Mutations in a minibinder designed against a type I restriction enzyme R protein domain

The target is a bacterial type I restriction enzyme R protein N-terminal domain-containing protein.

Target sequence: MAINTEKARSEMIITPILQEVRRKANYQISLFYGMDFNVDAERGLNGYCDFVISRSKEQLTINAPVMIIVEAKNENIKGGLGQYMAAMLAAQIFHEQEENEIKTIYGAVTTGDIWKFLKLEGTYLFIDLNNYYIKELNKIIGILYQGIQG

Starting binder sequence: EEDEDEEDMVIAFIVREDNWIRVPLRKAMMGKFTAEQFDEFFEALFDLIEELKEDEDGELTAEMLREFFPKNFSGGRFFIIDFAPEFKRRQ

This is the structural model for those sequences.
Amino acid sequence: MAINTEKARSEMIITPILQEVRRKANYQISLFYGMDFNVDAERGLNGYCDFVISRSKEQLTINAPVMIIVEAKNENIKGGLGQYMAAMLAAQIFHEQEENEIKTIYGAVTTGDIWKFLKLEGTYLFIDLNNYYIKELNKIIGILYQGIQG
Amino acid sequence: EEDEDEEDMVIAFIVREDNWIRVPLRKAMMGKFTAEQFDEFFEALFDLIEELKEDEDGELTAEMLREFFPKNFSGGRFFIIDFAPEFKRRQ
Repeated sequence: MAINTEKARSEMIITPILQEVRRKANYQISLFYGMDFNVDAERGLNGYCDFVISRSKEQLTINAPVMIIVEAKNENIKGGLGQYMAAMLAAQIFHEQEENEIKTIYGAVTTGDIWKFLKLEGTYLFIDLNNYYIKELNKIIGILYQGIQG
Repeated sequence: EEDEDEEDMVIAFIVREDNWIRVPLRKAMMGKFTAEQFDEFFEALFDLIEELKEDEDGELTAEMLREFFPKNFSGGRFFIIDFAPEFKRRQ
């Protein structure tokens, strides 16, 4: 009935998957919900993303390094990605400002059922040609787990 | 005449590498483009990716880039995207 909303997909499908990744990492990472990155507003480097995974045990504030940024969509993974992409770039610049050595930001755009993976490495965004589906849950968790290893 | 050189330079820097599509995101995001133009760009890019997925041996060609990004060709705007090594970027 309401499972098709972005919020329902986030709470019922996406969050449990991300929590399982956190469990596999022995809770050495932090998962944040609903995050703004405001790195350089004058240059338009501010963005919003639904989930941030940081390789830090800090749970009150987002500490570098940010490893994965996840965007939840209701049905159309292609729409409205400009702000998400700005968030990926903002995270990279955040690392530069913090003098953190992590140069790669991993990402995913997902409806919960379909997962499209990305990485921002150096000045280039790489988008995986493959889609991954919830029936391949072990692969999805594995890819996310690799992303937090950096 | 001058505008056409800029349009041609933009397309060649979206590249297929194995199972990845590579896009010069940082350079593109630092240009003078609107959020709507970025939304349109990424929607077209994901459509292109679906086309490439359906052809297991498919190559990413300049003709495909022109087909999926007609606005970027016509205006020379938004997508100052590095061309492939054999195509000189306009300074």

All structures and outcomes below are computed predictions, judged at the interface, and none is measured.

(1) The first mutant carries F42N. In the binder's second helix, F42 rests against target L81 and M85. The mutant underperforms the starting design in silico by a wide margin and is dropped. No reliable complex is predicted, probably because a small, polar asparagine cannot replace an aromatic ring on this hydrophobic patch.

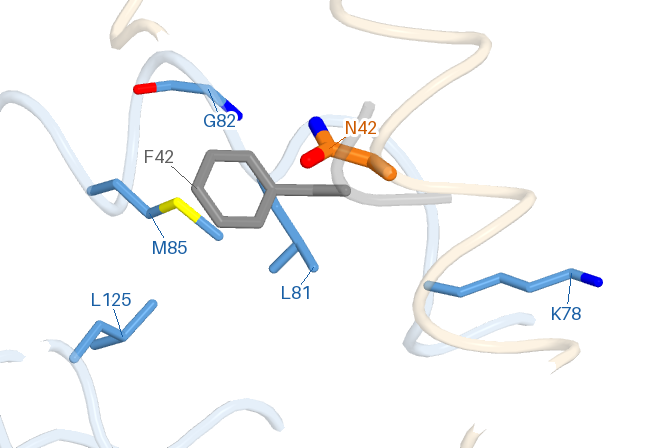
F42N near target L81, M85 and L125, with the old side chain in gray, the new one in orange and target residues in blue. Only one of the repeated predictions is pictured each time, with dashes for its possible hydrogen bonds; the discussion ignores those that don't recur across predictions.

(2) I49R alters the same helix, where I49 contacts target I127 and L129. This mutant falls far short of the start, which remains the working design. The model cannot place it with confidence; a long, charged arginine likely fits poorly against these aliphatic side chains.

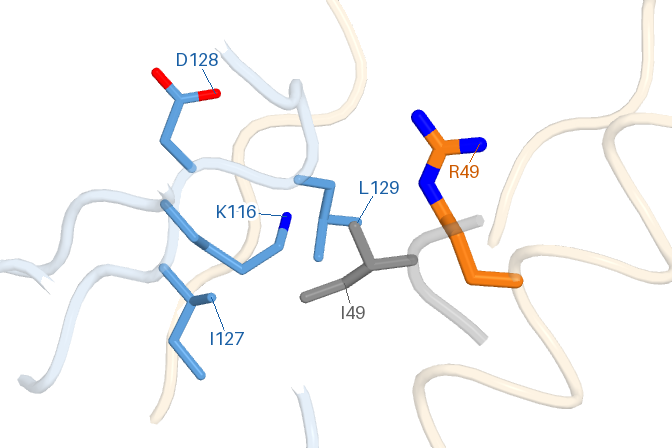
I49R beside target K116, I127 and L129.

(3) I21L and R22W lie in the binder's second strand. I21 forms a backbone hydrogen bond with target I127 and touches L129, while R22 lies against target Y124 and F126. The pair performs on a par with the working design and is not retained. L21 keeps its predecessor's contacts and adds packing on I127, whereas W22 touches only F126. Gains and losses may roughly cancel.

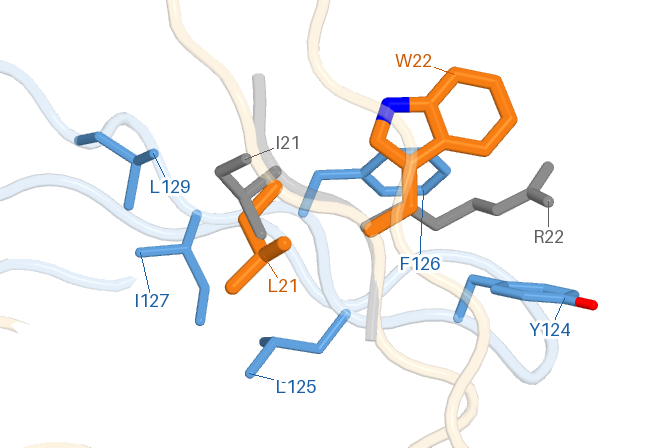
I21L and R22W along target residues Y124 to I127 and L129.

(4) E43Y and I49W both affect the second helix. Binder E43 only grazes target N76 and K78, and I49 sits on target I127 and L129. In silico, the mutant underperforms severely and is discarded. Y43 meets K78, and W49 hydrogen bonds to the L129 backbone but leaves I127. Binder L45 and L52 also lose their target contacts. The bulky tryptophan may unseat the helix, although its effect cannot be separated from the tyrosine's.

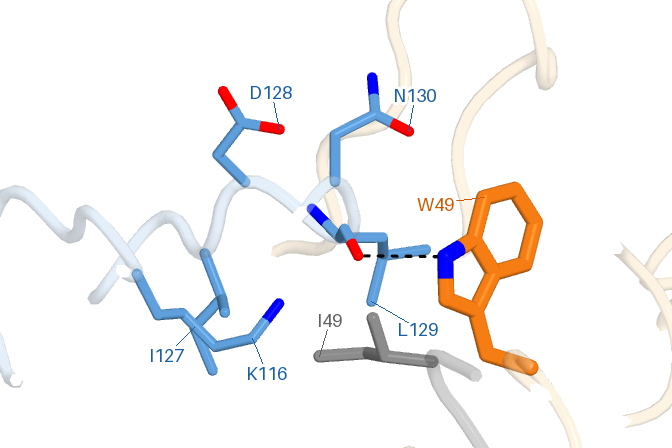
I49W with target K116 and residues I127 to N130.

(5) K27R changes a lysine in the binder's first helix that has no consistent target contact. The mutant outperforms the start and becomes the working design. R27 lies against target I93 and forms a salt bridge with E96, although it also approaches the like-charged target R43. Binder R26 gives up its own bridge to E96, so the gain may owe more to added packing, including binder L25 on target L89 and binder M30 on target A86.

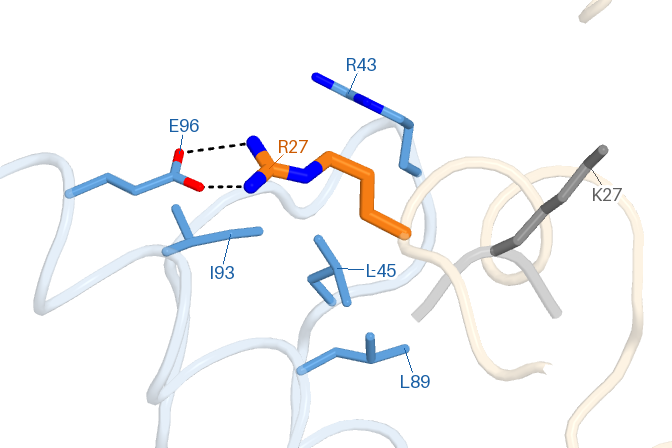
K27R near target R43, I93 and E96, with the earlier binder superposed on the new pose.

(6) The next mutant combines L25G and D39E. Binder L25, in the second strand, contacts target M85, L89, L120 and L125 and pairs with the T123 backbone. D39, in the second helix, touches target G80 and hydrogen bonds to the backbone of L81 and G82. Performance drops far below the working design, which stands. No credible binding mode emerges. Glycine removes a hydrophobic side chain and loosens the strand, while glutamate may be too long for aspartate's hydrogen bonds; either could be responsible.

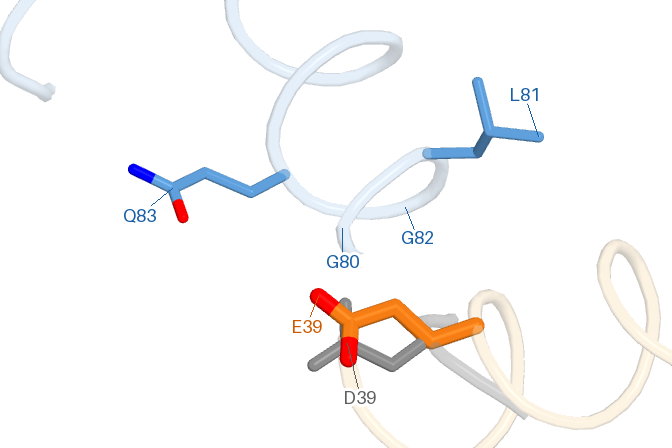
D39E beside target residues G80 to Q83.

(7) R16S and I21F replace residues in the binder's first and second strands. Both touch target L129, and I21 also pairs with the I127 backbone. The combination underperforms heavily in silico and is set aside. Its placement on the target is uncertain. Serine may be too short to reach L129, or phenylalanine too large for the space beside it.

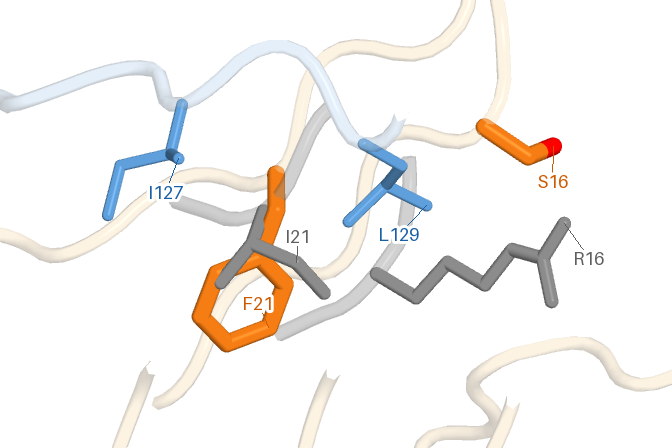
I21F and R16S with target I127 and L129.

(8) R16L and E17I are neighbors in the first strand, where R16 leans on target L129 and E17 just brushes target F126. Here the working design comes out far ahead and is kept. The mutant yields no dependable complex, and the sparse original contacts do not explain so large a loss. Replacing charged residues with hydrophobic ones may disturb the binder's own structure.

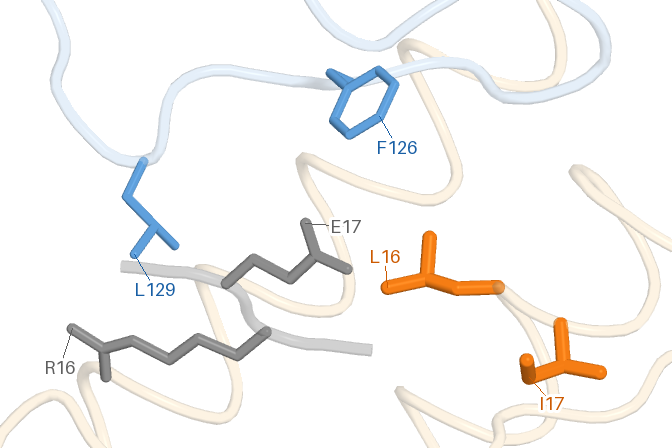
R16L and E17I near target F126 and L129, with the mutant superposed on the earlier design's pose.

(9) P24R replaces a second-strand proline that rests on target Y124. The mutant underperforms and is not carried forward. R24 still touches Y124 but gains no new partner, while the flanking V23 and L25 lose packing on target L125 and L89, respectively. A long, flexible side chain may shift the strand with nothing to compensate.

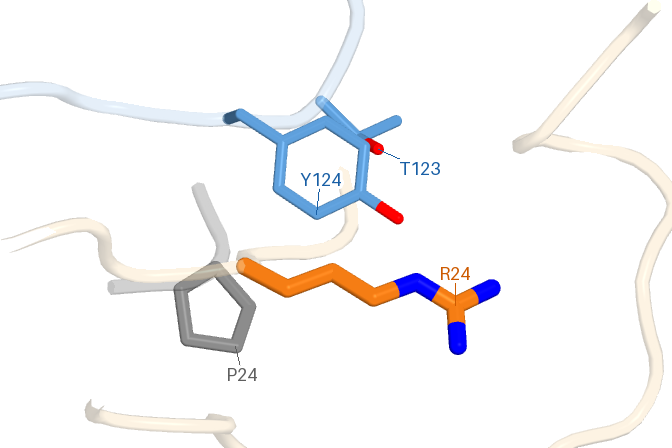
P24R next to target T123 and Y124.

(10) R26I lies in the loop after the second strand, where R26 of the working design touches target T123. In silico this mutant also underperforms, leaving the working design unchanged. I26 forms a backbone hydrogen bond with T123 and contacts target L125, but binder L25 loses target M85 and L89. The branched side chain seems to rearrange the loop at its neighbor's expense.

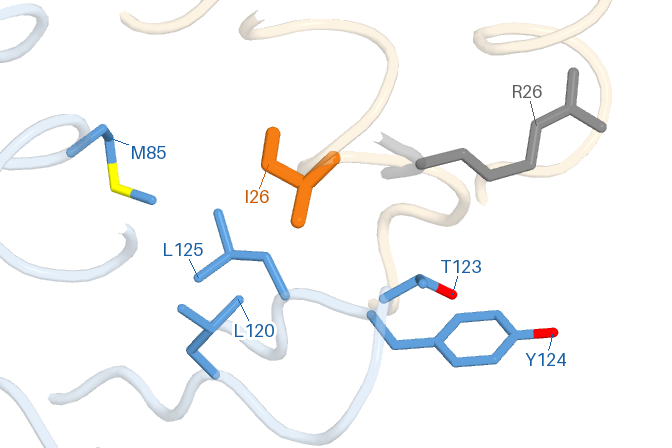
R26I among target M85, L120, T123 and L125, with the earlier binder superposed on the new pose.

(11) I21L now appears alone, replacing the isoleucine that pairs with target I127 and touches L129. It underperforms the working design and is rejected. L21 preserves the backbone hydrogen bond but loses L129, suggesting that isoleucine's shape suits this strand position better. The neutral result in mutant 3 may reflect compensation by R22W or the absence of K27R.

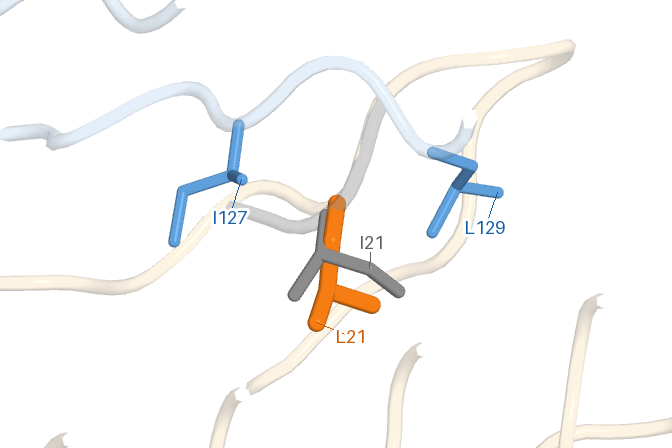
I21L with target I127 and L129.

(12) I21G is combined with E43A. Binder I21 contacts target I127 and L129 as before, and binder E43 now rests against target K78. The result is far below the working design, and neither mutation is kept. The complex cannot be modelled confidently. Glycine plausibly costs both L129 packing and strand rigidity, though removing an acid near K78 may contribute.

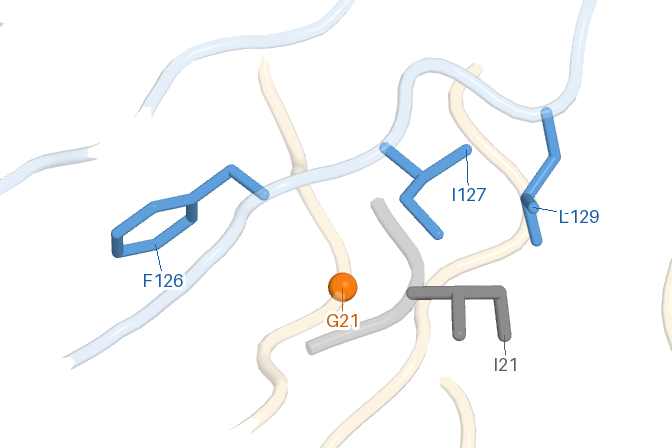
I21G beside target F126, I127 and L129.

(13) This mutant carries P24H and G31E. Binder P24 lies on target Y124, and G31, in the first helix, makes only marginal contact with target R43. Together they outperform the working design in silico, and both join K27R. H24 keeps Y124 and adds packing and a hydrogen bond with target T123, which arginine at this position did not. The backbone of binder M29, M30, E31 and F33 now hydrogen bonds to R43, consistent with a positive side chain capping the end of the helix. Either mutation, or both, may account for the gain.

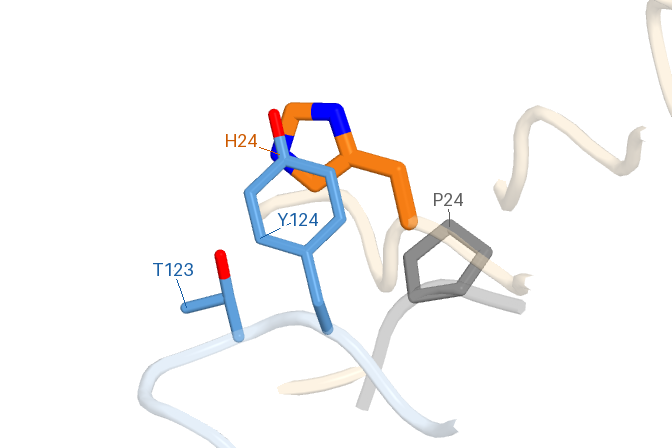
P24H with target T123 and Y124.

(14) H24N accompanies I49T. Binder H24 hydrogen bonds to target T123 and touches it and Y124, while binder I49 covers target I127 and L129. The mutant matches the working design without displacing it. N24 retains the hydrogen bond and the Y124 contact. T49 keeps both packing partners and hydrogen bonds to target K116. Threonine is compact and branched like isoleucine, which may explain why it is tolerated when the arginine and tryptophan mutants fare so poorly.

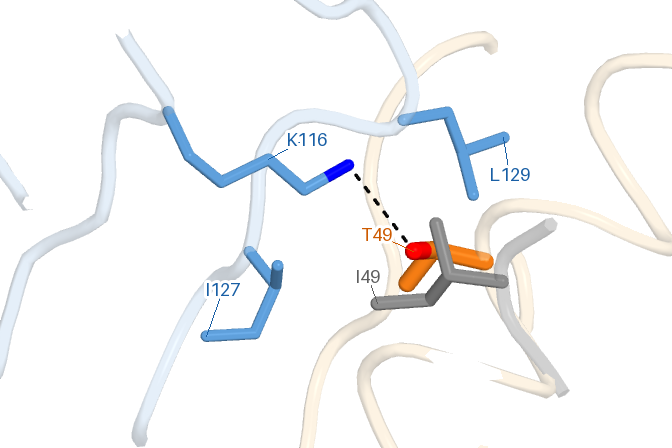
I49T near target K116, I127 and L129.

(15) F38K replaces a second-helix phenylalanine that lies against target L45 and M85. The mutant underperforms in silico and is not adopted. K38 merely skims target G82, and the backbone hydrogen bonds from binder M29, M30 and E31 to target R43 disappear. The ring probably both covers a hydrophobic patch and helps position the first helix.

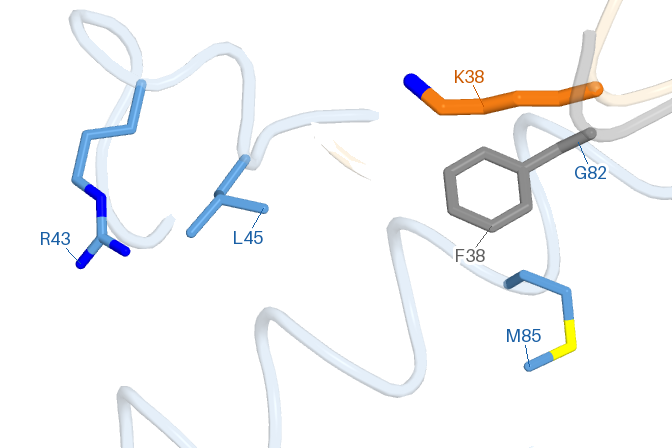
F38K among target R43, L45, G82 and M85.

(16) K32G removes a first-helix side chain that scarcely reaches target R43. Performance is essentially unchanged, and the working design stays. G32 is equally peripheral, suggesting that the lysine contributes little to the interface.

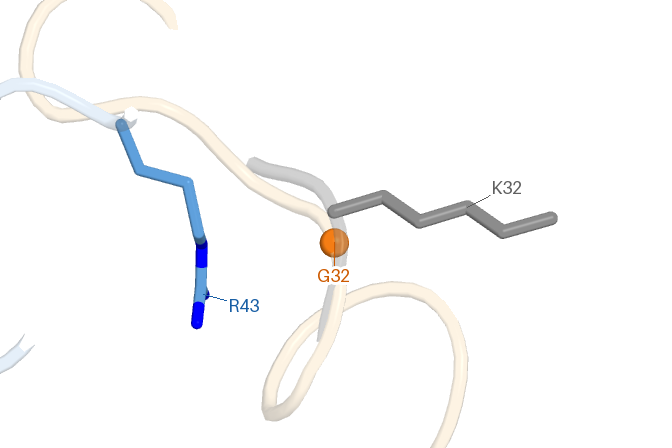
K32G near target R43.

The best design carries P24H, K27R and G31E. It far outperforms the start in silico, and its interface is predicted with confidence.

Final binder sequence: EEDEDEEDMVIAFIVREDNWIRVHLRRAMMEKFTAEQFDEFFEALFDLIEELKEDEDGELTAEMLREFFPKNFSGGRFFIIDFAPEFKRRQ

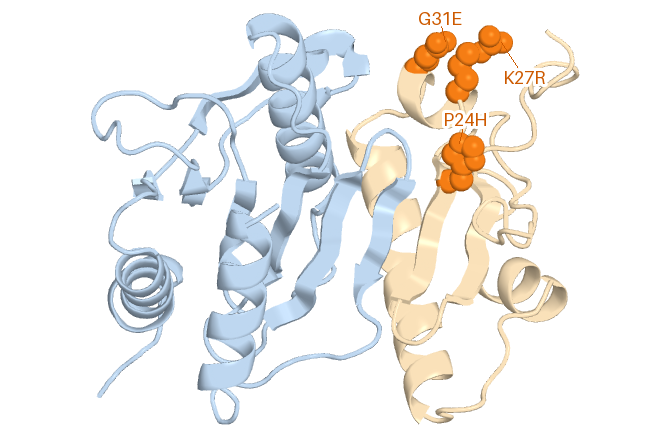
The final complex, with the target in pale blue, the binder in pale orange and the side chains that differ from the start as orange spheres.

For this target, the predictions favor a binder strand, residues 19 to 25, that pairs backbone to backbone with target T123, L125, I127 and L129. Isoleucine is preferred at binder position 21, with W20 and R22 lying over target F126. At 24, the histidine and asparagine that hydrogen bond to target T123 appear suitable, whereas arginine does not.

On the second helix, the models favor aromatic F38 and F42 against target L45, L81 and M85, and a compact, branched residue at 49 against target I127 and L129. Binder F46 adds hydrophobic packing, D39 hydrogen bonds to the target backbone at L81 and G82, and D47 pairs with target K78, though none of these is tested alone. The end of the first helix is best left free to offer its backbone to target R43. Arginine is favored over lysine at 27, although its direct contacts do not persist in the final model.

The predictions argue against asparagine at 42, lysine at 38, arginine at 49 and isoleucine at 26. They also caution against glycine in the pairing strand, aromatic bulk at 21 or 49, and replacing R16, although that evidence comes only from paired mutations.